The target is a CHCH domain-containing protein from Eucestoda.

Target sequence: MALASKATSSVDDTEEDDPVIALIERTGCLDEHNAIMECMFDNKDWRKCQTQVKNFRHCMSKEKPPE

Starting minibinder: SIEEYIEAVKNKEVQALFRKIARGEKPSKDELRRIVDFIQELAERGEKSDDEKQAAIEALWKAFGPKGPRYAIFLAAAPLSSEERELVVESLLN

Here is the predicted structure of the unmutated complex.
């Protein structure tokens, strides 16, 4: 049984096809970036999301050394 | 309102681009490069530029839908190379 219908459509893999999202994933900070996105979706106000922005900037400074 | 955030934009060329987008026009590739470079400059200014960052996020959201804010937020928080900026421009236009 369990035909698994996870039948997921392979056509909906747009996030994996997005080279900018892939770049963010390579930094290791995609979760922190997504937290800003959720905050902005909920509040629509950059000033209200500064905790999440600081977390993302801190993550980026650890994962992406300066050139 | 987006008009108040646009008024805070100190770069007149970019301010005019944001007004065009607010009226429903889409930016050309060169105009988009100017917007991307402007957002990178904002990332260096800290809190003084938060109204300008808001304007940029809303403009890209209006022009490009869900990709807009995702990319604008990344640009506002992370220094990018010229190659990475072009990747963002090309990905927004696809």
């Amino acid at each position: 049984m369990a035909l698994a219908s996870k039948a997921t459509s392979s056509v909906d893999d747009t996030e994996e096809d997005d080279p900018v999202i892939a770049l963010i994933e390579r930094t290791g900070c995609l979760d922190e970036h997504n937290a800003i996105m959720e905050c902005m979706f909920d509040n629509k106000d950059w000033r209200k999301c500064q905790t999440q922005v600081k977390n993302f900037r801190h993550c980026m400074s650890k994962e992406k050394p300066p050139e | 309102s987006i008009e108040e955030y646009i008024e805070a934009v100190k770069n007149k060329e970019v301010q005019a681009l944001f007004r065009k987008i607010a009226r429903g026009e889409k930016p050309s590739k060169d105009e988009l490069r100017r917007i991307v470079d402007f957002i990178q400059e904002l990332a260096e200014r800290g809190e003084k530029s938060d109204d300008e960052k808001q304007a940029a996020i809303e403009a890209l959201w209006k022009a490009f839908g869900p990709k807009g804010p995702r990319y604008a937020i990344f640009l506002a928080a992370a220094p990018l190379s010229s190659e990475e900026r072009e990747l963002v421009v090309e990905s927004l236009l696809n």

Every structure and binding outcome here comes from prediction, not measurement.

The first candidate, D50R, is predicted to weaken affinity for the target. The binder's D50, in helix 4, hydrogen-bonds to target W46 and lies against R47. Arginine keeps the packing and reaches target Q50, but loses the hydrogen bond. Placing a positive charge beside target R47 is a likely cost.

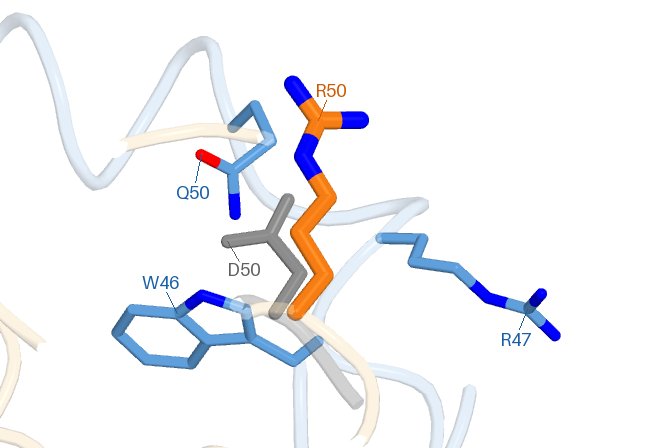
D50R beside target W46, R47 and Q50, with the old side chain gray, the new one orange and target residues blue. The close-ups each come from a single predicted structure, whose polar contacts are dashed; the text counts only contacts that most of the models share.

Consider A43L, I57E, Y71I and I73V together. They greatly hurt predicted binding, leaving no reliable pose. In the starting design, the binder's I57 and I73 both rest on target M40 and W46. A carboxylate at 57 would suit that nonpolar surface poorly, though no single change can be blamed.

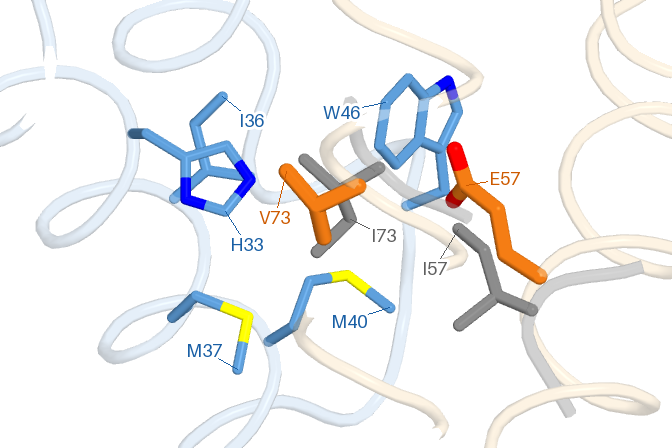
I73V and I57E, overlaid on the earlier pose, near target I36, M37, M40 and W46.

For K53Y, R70Y, A76S and A77I, the computed verdict is unfavorable. In binder helix 5, tyrosine at 70 keeps arginine's packing but forfeits its hydrogen bonds to target H33 and N34. S76 only grazes target W46, and the binder's F74 leaves target V20 and F56. These losses may outweigh I77's added contact with target R57.

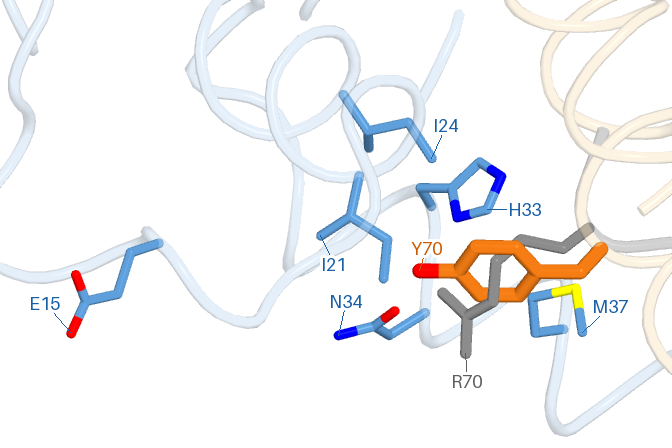
R70Y among target I21, I24, H33, N34 and M37.

With Y71M, predicted binding is essentially unaffected. Methionine preserves the packing on target V20 and gives up tyrosine's hydrogen bond to target D18, which the binder's S91 now supplies. The tyrosine hydroxyl appears dispensable.

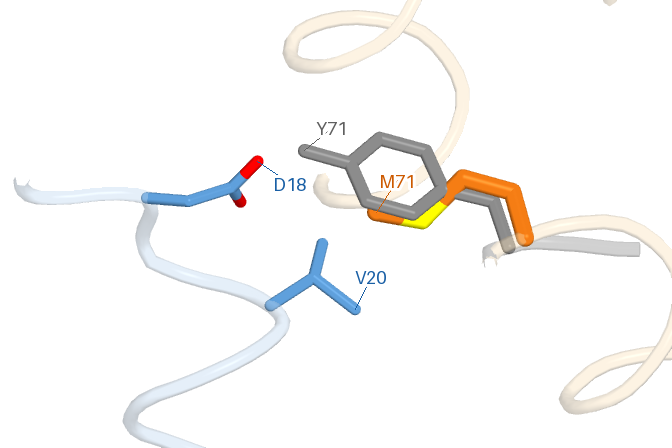
Y71M beside target D18 and V20.

The candidate with R70L, F74L, A77F and A78V shows a large predicted loss relative to the running best. The binder's F74 spans target V20, L23, I24 and F56, whereas leucine retains only I24. L70 loses the hydrogen bond to target N34, and the bulky F77 trades target F56 for W46, V53 and R57. Poorer filling of the hydrophobic patch around binder position 74 plausibly contributes.

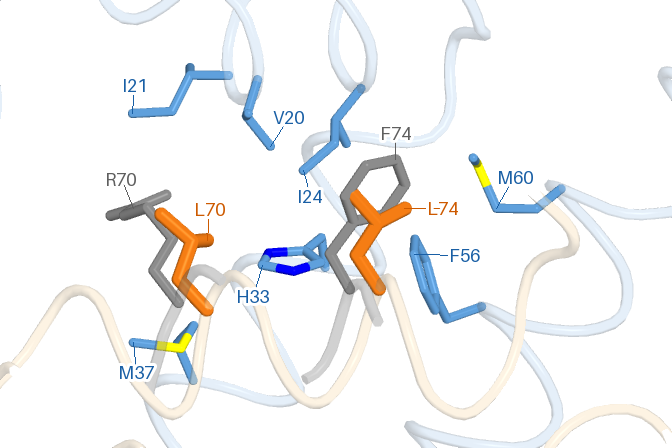
R70L and F74L near target V20, I21, I24, H33, M37 and F56.

The K53E variant is expected to associate about as readily as the running best. Glutamate removes a positive charge near target R57 and hydrogen-bonds to target W46, but the binder's D50 loses its own hold on that tryptophan. The exchange seems to even out.

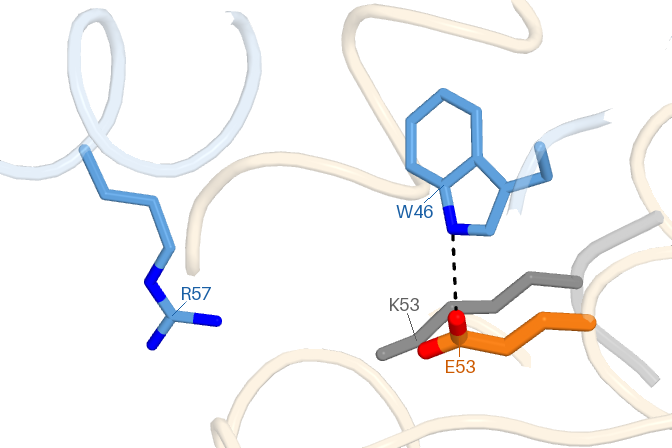
K53E with target W46 and R57.

P69V leaves predicted affinity about as it is. The proline in binder helix 5 only brushes target M37. Valine settles against it, and the binder's I73 gains target H33, but this added packing is apparently too modest to matter.

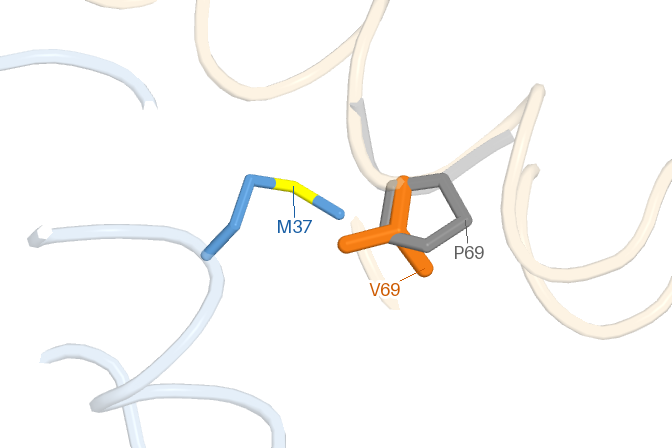
P69V next to target M37.

Take D50E. It makes no real difference to modelled binding. Glutamate still lies against target W46 and R47, without the hydrogen bond to W46. Since arginine also lost that bond and fared worse, charge probably matters more here than the bond does.

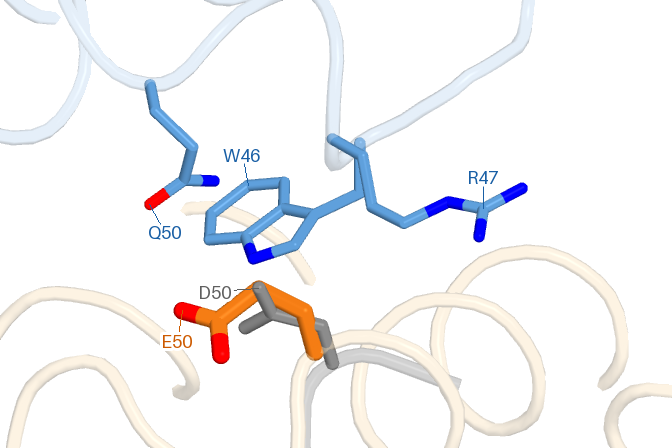
D50E beside target W46, R47 and Q50.

For K53E, Q54E, Y71W and L87P, the predicted verdict is strongly unfavorable, and no dependable pose emerges. K53E was tolerated alone, which points to the other changes or the combination. Glutamate lacks the amide donor available to the binder's Q54, which bonds to the target backbone at K44 and W46. Proline may also disrupt binder helix 6, where L87 meets target P19.

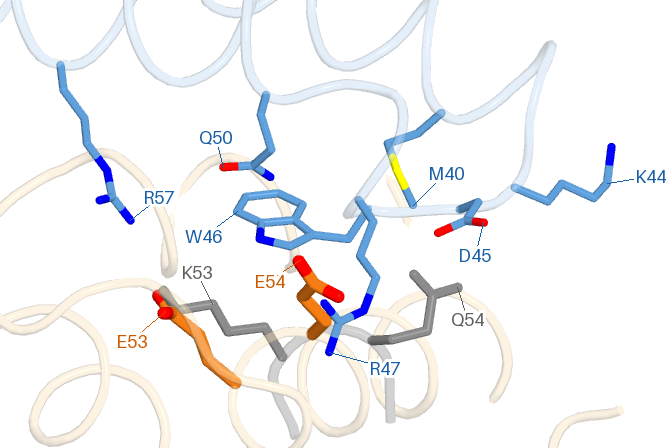
Q54E and K53E, overlaid on the earlier pose, near target K44, D45, W46, R47 and R57.

Q54Y, P69I, R70L and Y71D together give poorer predicted binding and a shifted pose. The binder's Y54 loses the bonds to the target backbone, L70 keeps only target H33, and D71 no longer engages target D18, whose charge it shares. The salt bridge from binder D51 to target R47 also goes. New packing by I69 on target M40 and W46 evidently does not compensate.

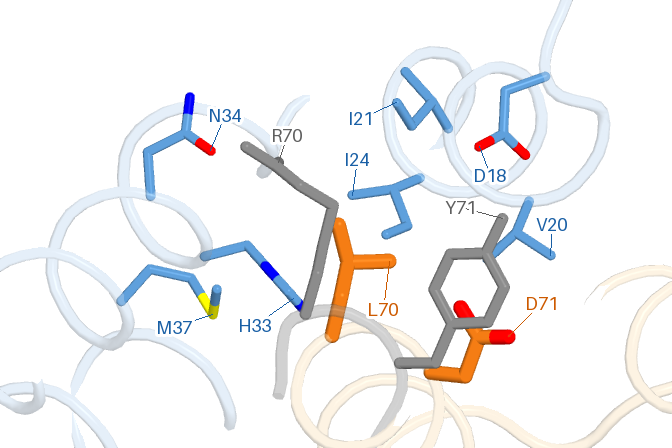
R70L and Y71D near target D18, V20, I21, H33, N34 and M37.

For P69M, the result is a predicted gain over the running best. Where proline skimmed target M37, methionine packs against it and extends to target F41, while the binder's F74 picks up target H33. Valine did not reach F41, so the benefit probably comes from a longer, flexible nonpolar chain that covers the aromatic ring. The change is carried forward.

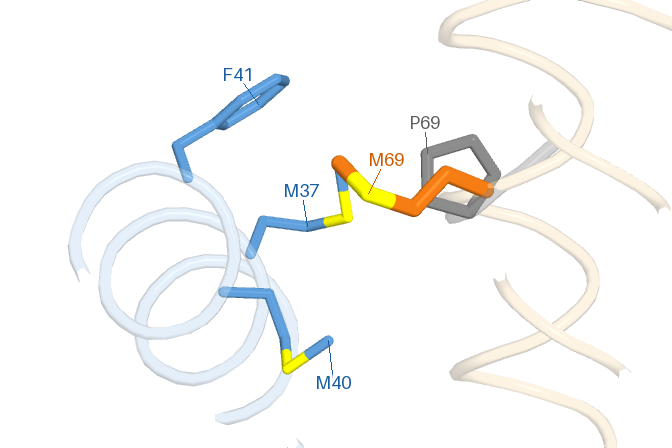
P69M with target M37, M40 and F41.

The Y5F variant is expected to bind about as readily as the running best, which now contains M69. Neither ring at this position in binder helix 1 makes steady contact with the target, so removing the hydroxyl has little to disturb. The change is not kept.

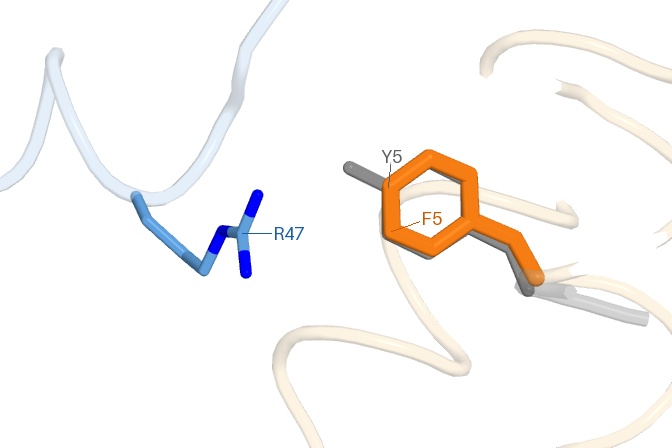
Y5F near target R47.

W61M, K67R, R70L and F74H together weaken predicted affinity. The binder's M61 gains target F41, and R67 forms a salt bridge with target D18. However, L70 loses the bond to target N34, and H74 holds only target I24. A smaller, more polar ring probably covers the hydrophobic patch less well than phenylalanine.

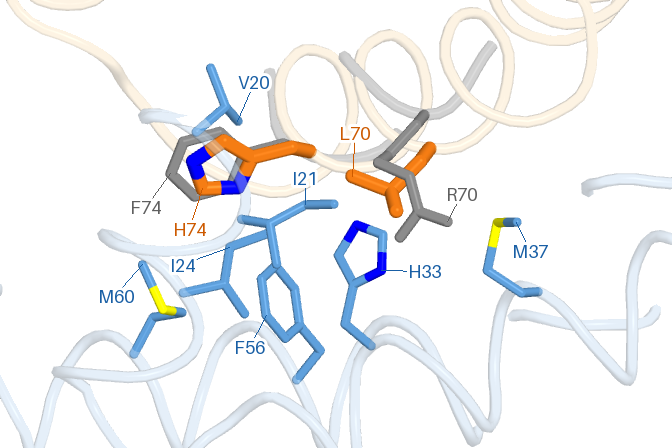
R70L and F74H near target V20, I21, I24, H33, M37 and F56.

Consider R70T, Y71M, F74K and A77W. They severely hurt predicted binding, and no convincing pose remains. Y71M was tolerated alone in the starting design. The others shorten the binder's long R70, put a charge where F74 meets nonpolar target residues, and place a large ring where alanine fits against target F56. Any of these could contribute.

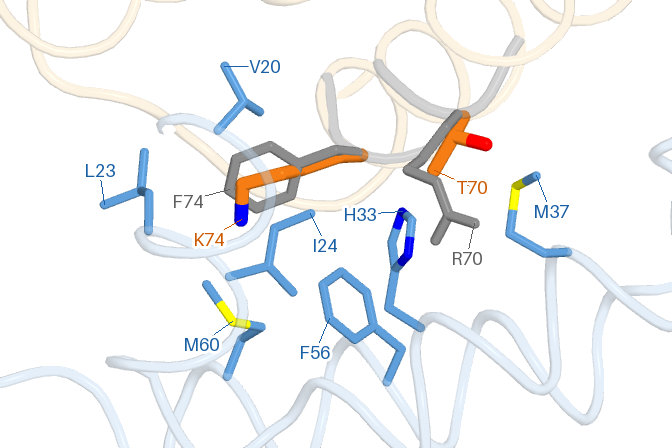
F74K and R70T, overlaid on the earlier pose, near target V20, L23, I24, H33, M37 and F56.

For Y5F, P66V, I73V and A78V, the computed verdict is favorable, and all are carried into the running best. In binder helix 5, V66 packs on target F41, where proline merely brushed M37. In the following loop, V78 turns alanine's glancing contacts into packing on target F56, R57 and M60, and the backbone of binder P79 bonds to target K64. V73 keeps target I36, M37 and W46 but releases H33 and M40, while F5 only grazes target R47.

Broader nonpolar coverage at both ends of helix 5 is a reasonable explanation, though no change earns the credit alone. I73V and A78V each appeared earlier in a much poorer candidate, a reminder that a group's outcome says little about any one member.

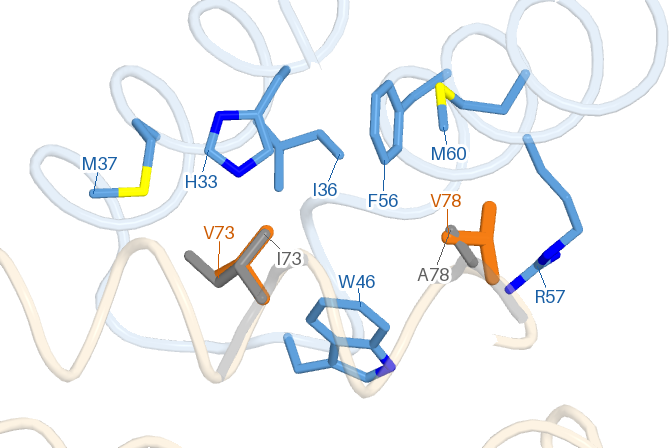
I73V and A78V with target I36, M37, W46, F56, R57 and M60.

With K29R, predicted binding is essentially unaffected. This position in binder helix 3 keeps its positive charge and has no steady target contact before or after. The binder's F5 settles against target R47 without evident benefit.

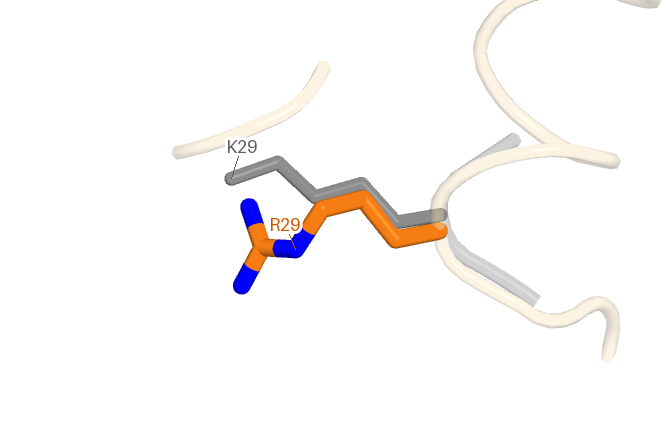
K29R, with no target residue close enough to draw.

The candidate with K53S, E58Q, M69L and L87M shows a predicted loss relative to the running best. The binder's L69 still covers target M37, M40 and F41, and S53 and Q58 keep their predecessors' contacts. M87 loses target V20, binder I57 leaves target M40, and binder V73 leaves target M37. Looser packing may be responsible, but the contacts do not single out a change.

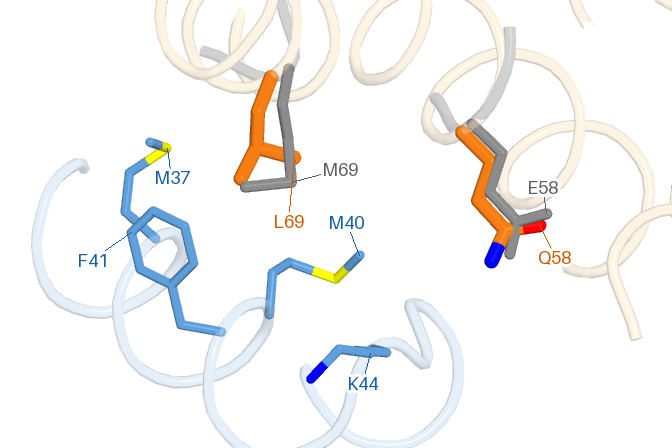
M69L and E58Q near target M37, M40, F41 and K44.

The Q40N variant is expected to associate about as readily as the running best. Neither amide at this position in binder helix 3 steadily touches the target. The links from binder P79 and E84 to target K64 disappear, which suggests that they contribute little.

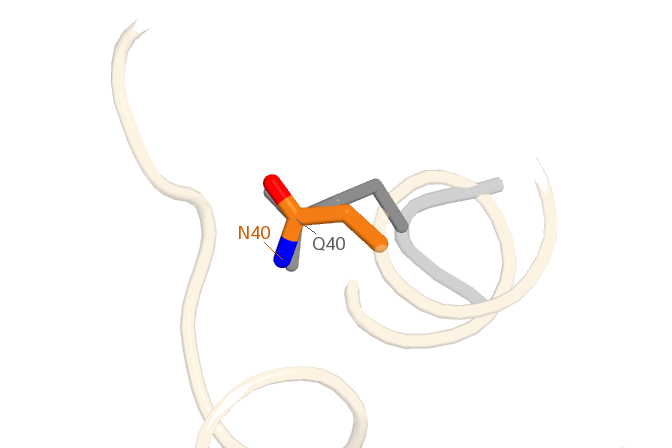
Q40N, with no target residue close enough to draw.

E90D leaves predicted affinity about where it is. It shortens an acidic side chain in binder helix 6 that has no steady target contact in either form, and it is not kept.

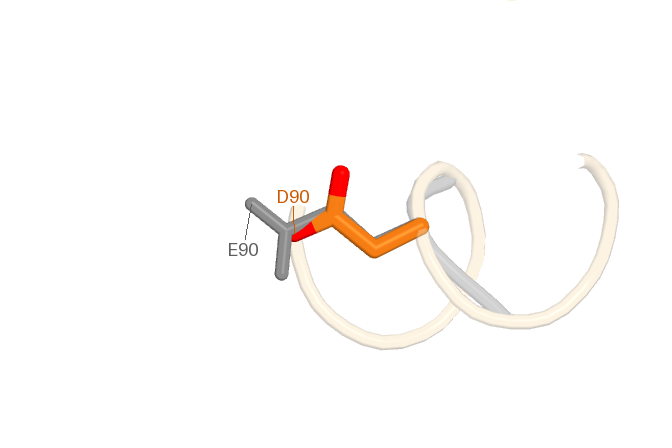
E90D, with no target residue close enough to draw.

The best design overall carries Y5F, P66V, P69M, I73V and A78V. It is predicted to bind better than the starting design, with a confidently modelled interface.

Final sequence: SIEEFIEAVKNKEVQALFRKIARGEKPSKDELRRIVDFIQELAERGEKSDDEKQAAIEALWKAFGVKGMRYAVFLAAVPLSSEERELVVESLLN

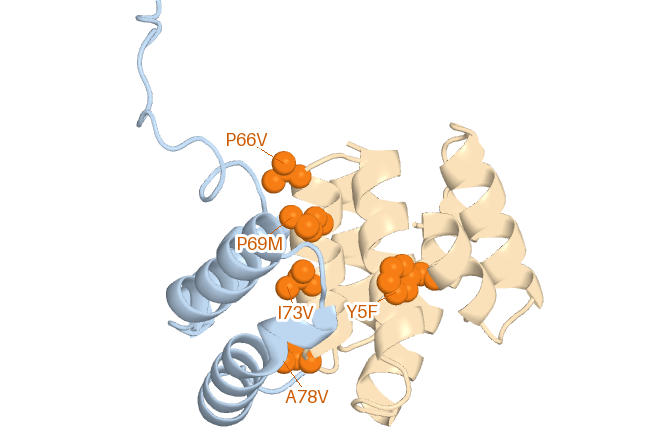
The final complex, with the target pale blue, the binder pale orange and side chains that differ from the start as orange spheres.

The predictions favor a binder that covers this target's nonpolar surface with helix 5 and the loop after it. Binder position 69 benefits from a long hydrophobic side chain reaching across target M37 to F41, the only improvement traced to a single change. Valines at binder positions 66 and 78 extend coverage over target F41, F56 and M60, and a branched aliphatic residue at 73 meets target I36, M37 and W46. The binder's F74, against target V20, L23, I24 and F56, and its R70, combining packing with hydrogen bonds to target H33 and N34, appear worth keeping, as do the small A76 and A77. Every candidate replacing one of these fared worse, although always alongside other changes.

Around target W46 and R47, the predictions favor acidic residues at binder positions 50 and 51, an amide at 54 for the target backbone, and a nonpolar residue at 57. In helix 6, the binder's L87 and V88 cover target P19 and V20. Binder position 53 tolerates either charge, and 71 accepts methionine in place of tyrosine. The models argue against a positive charge at binder position 50 and, less directly, against charged or polar groups at 57 and 74, bulky residues at 77, and proline at 87. Conservative changes away from the interface bring no predicted gain on their own.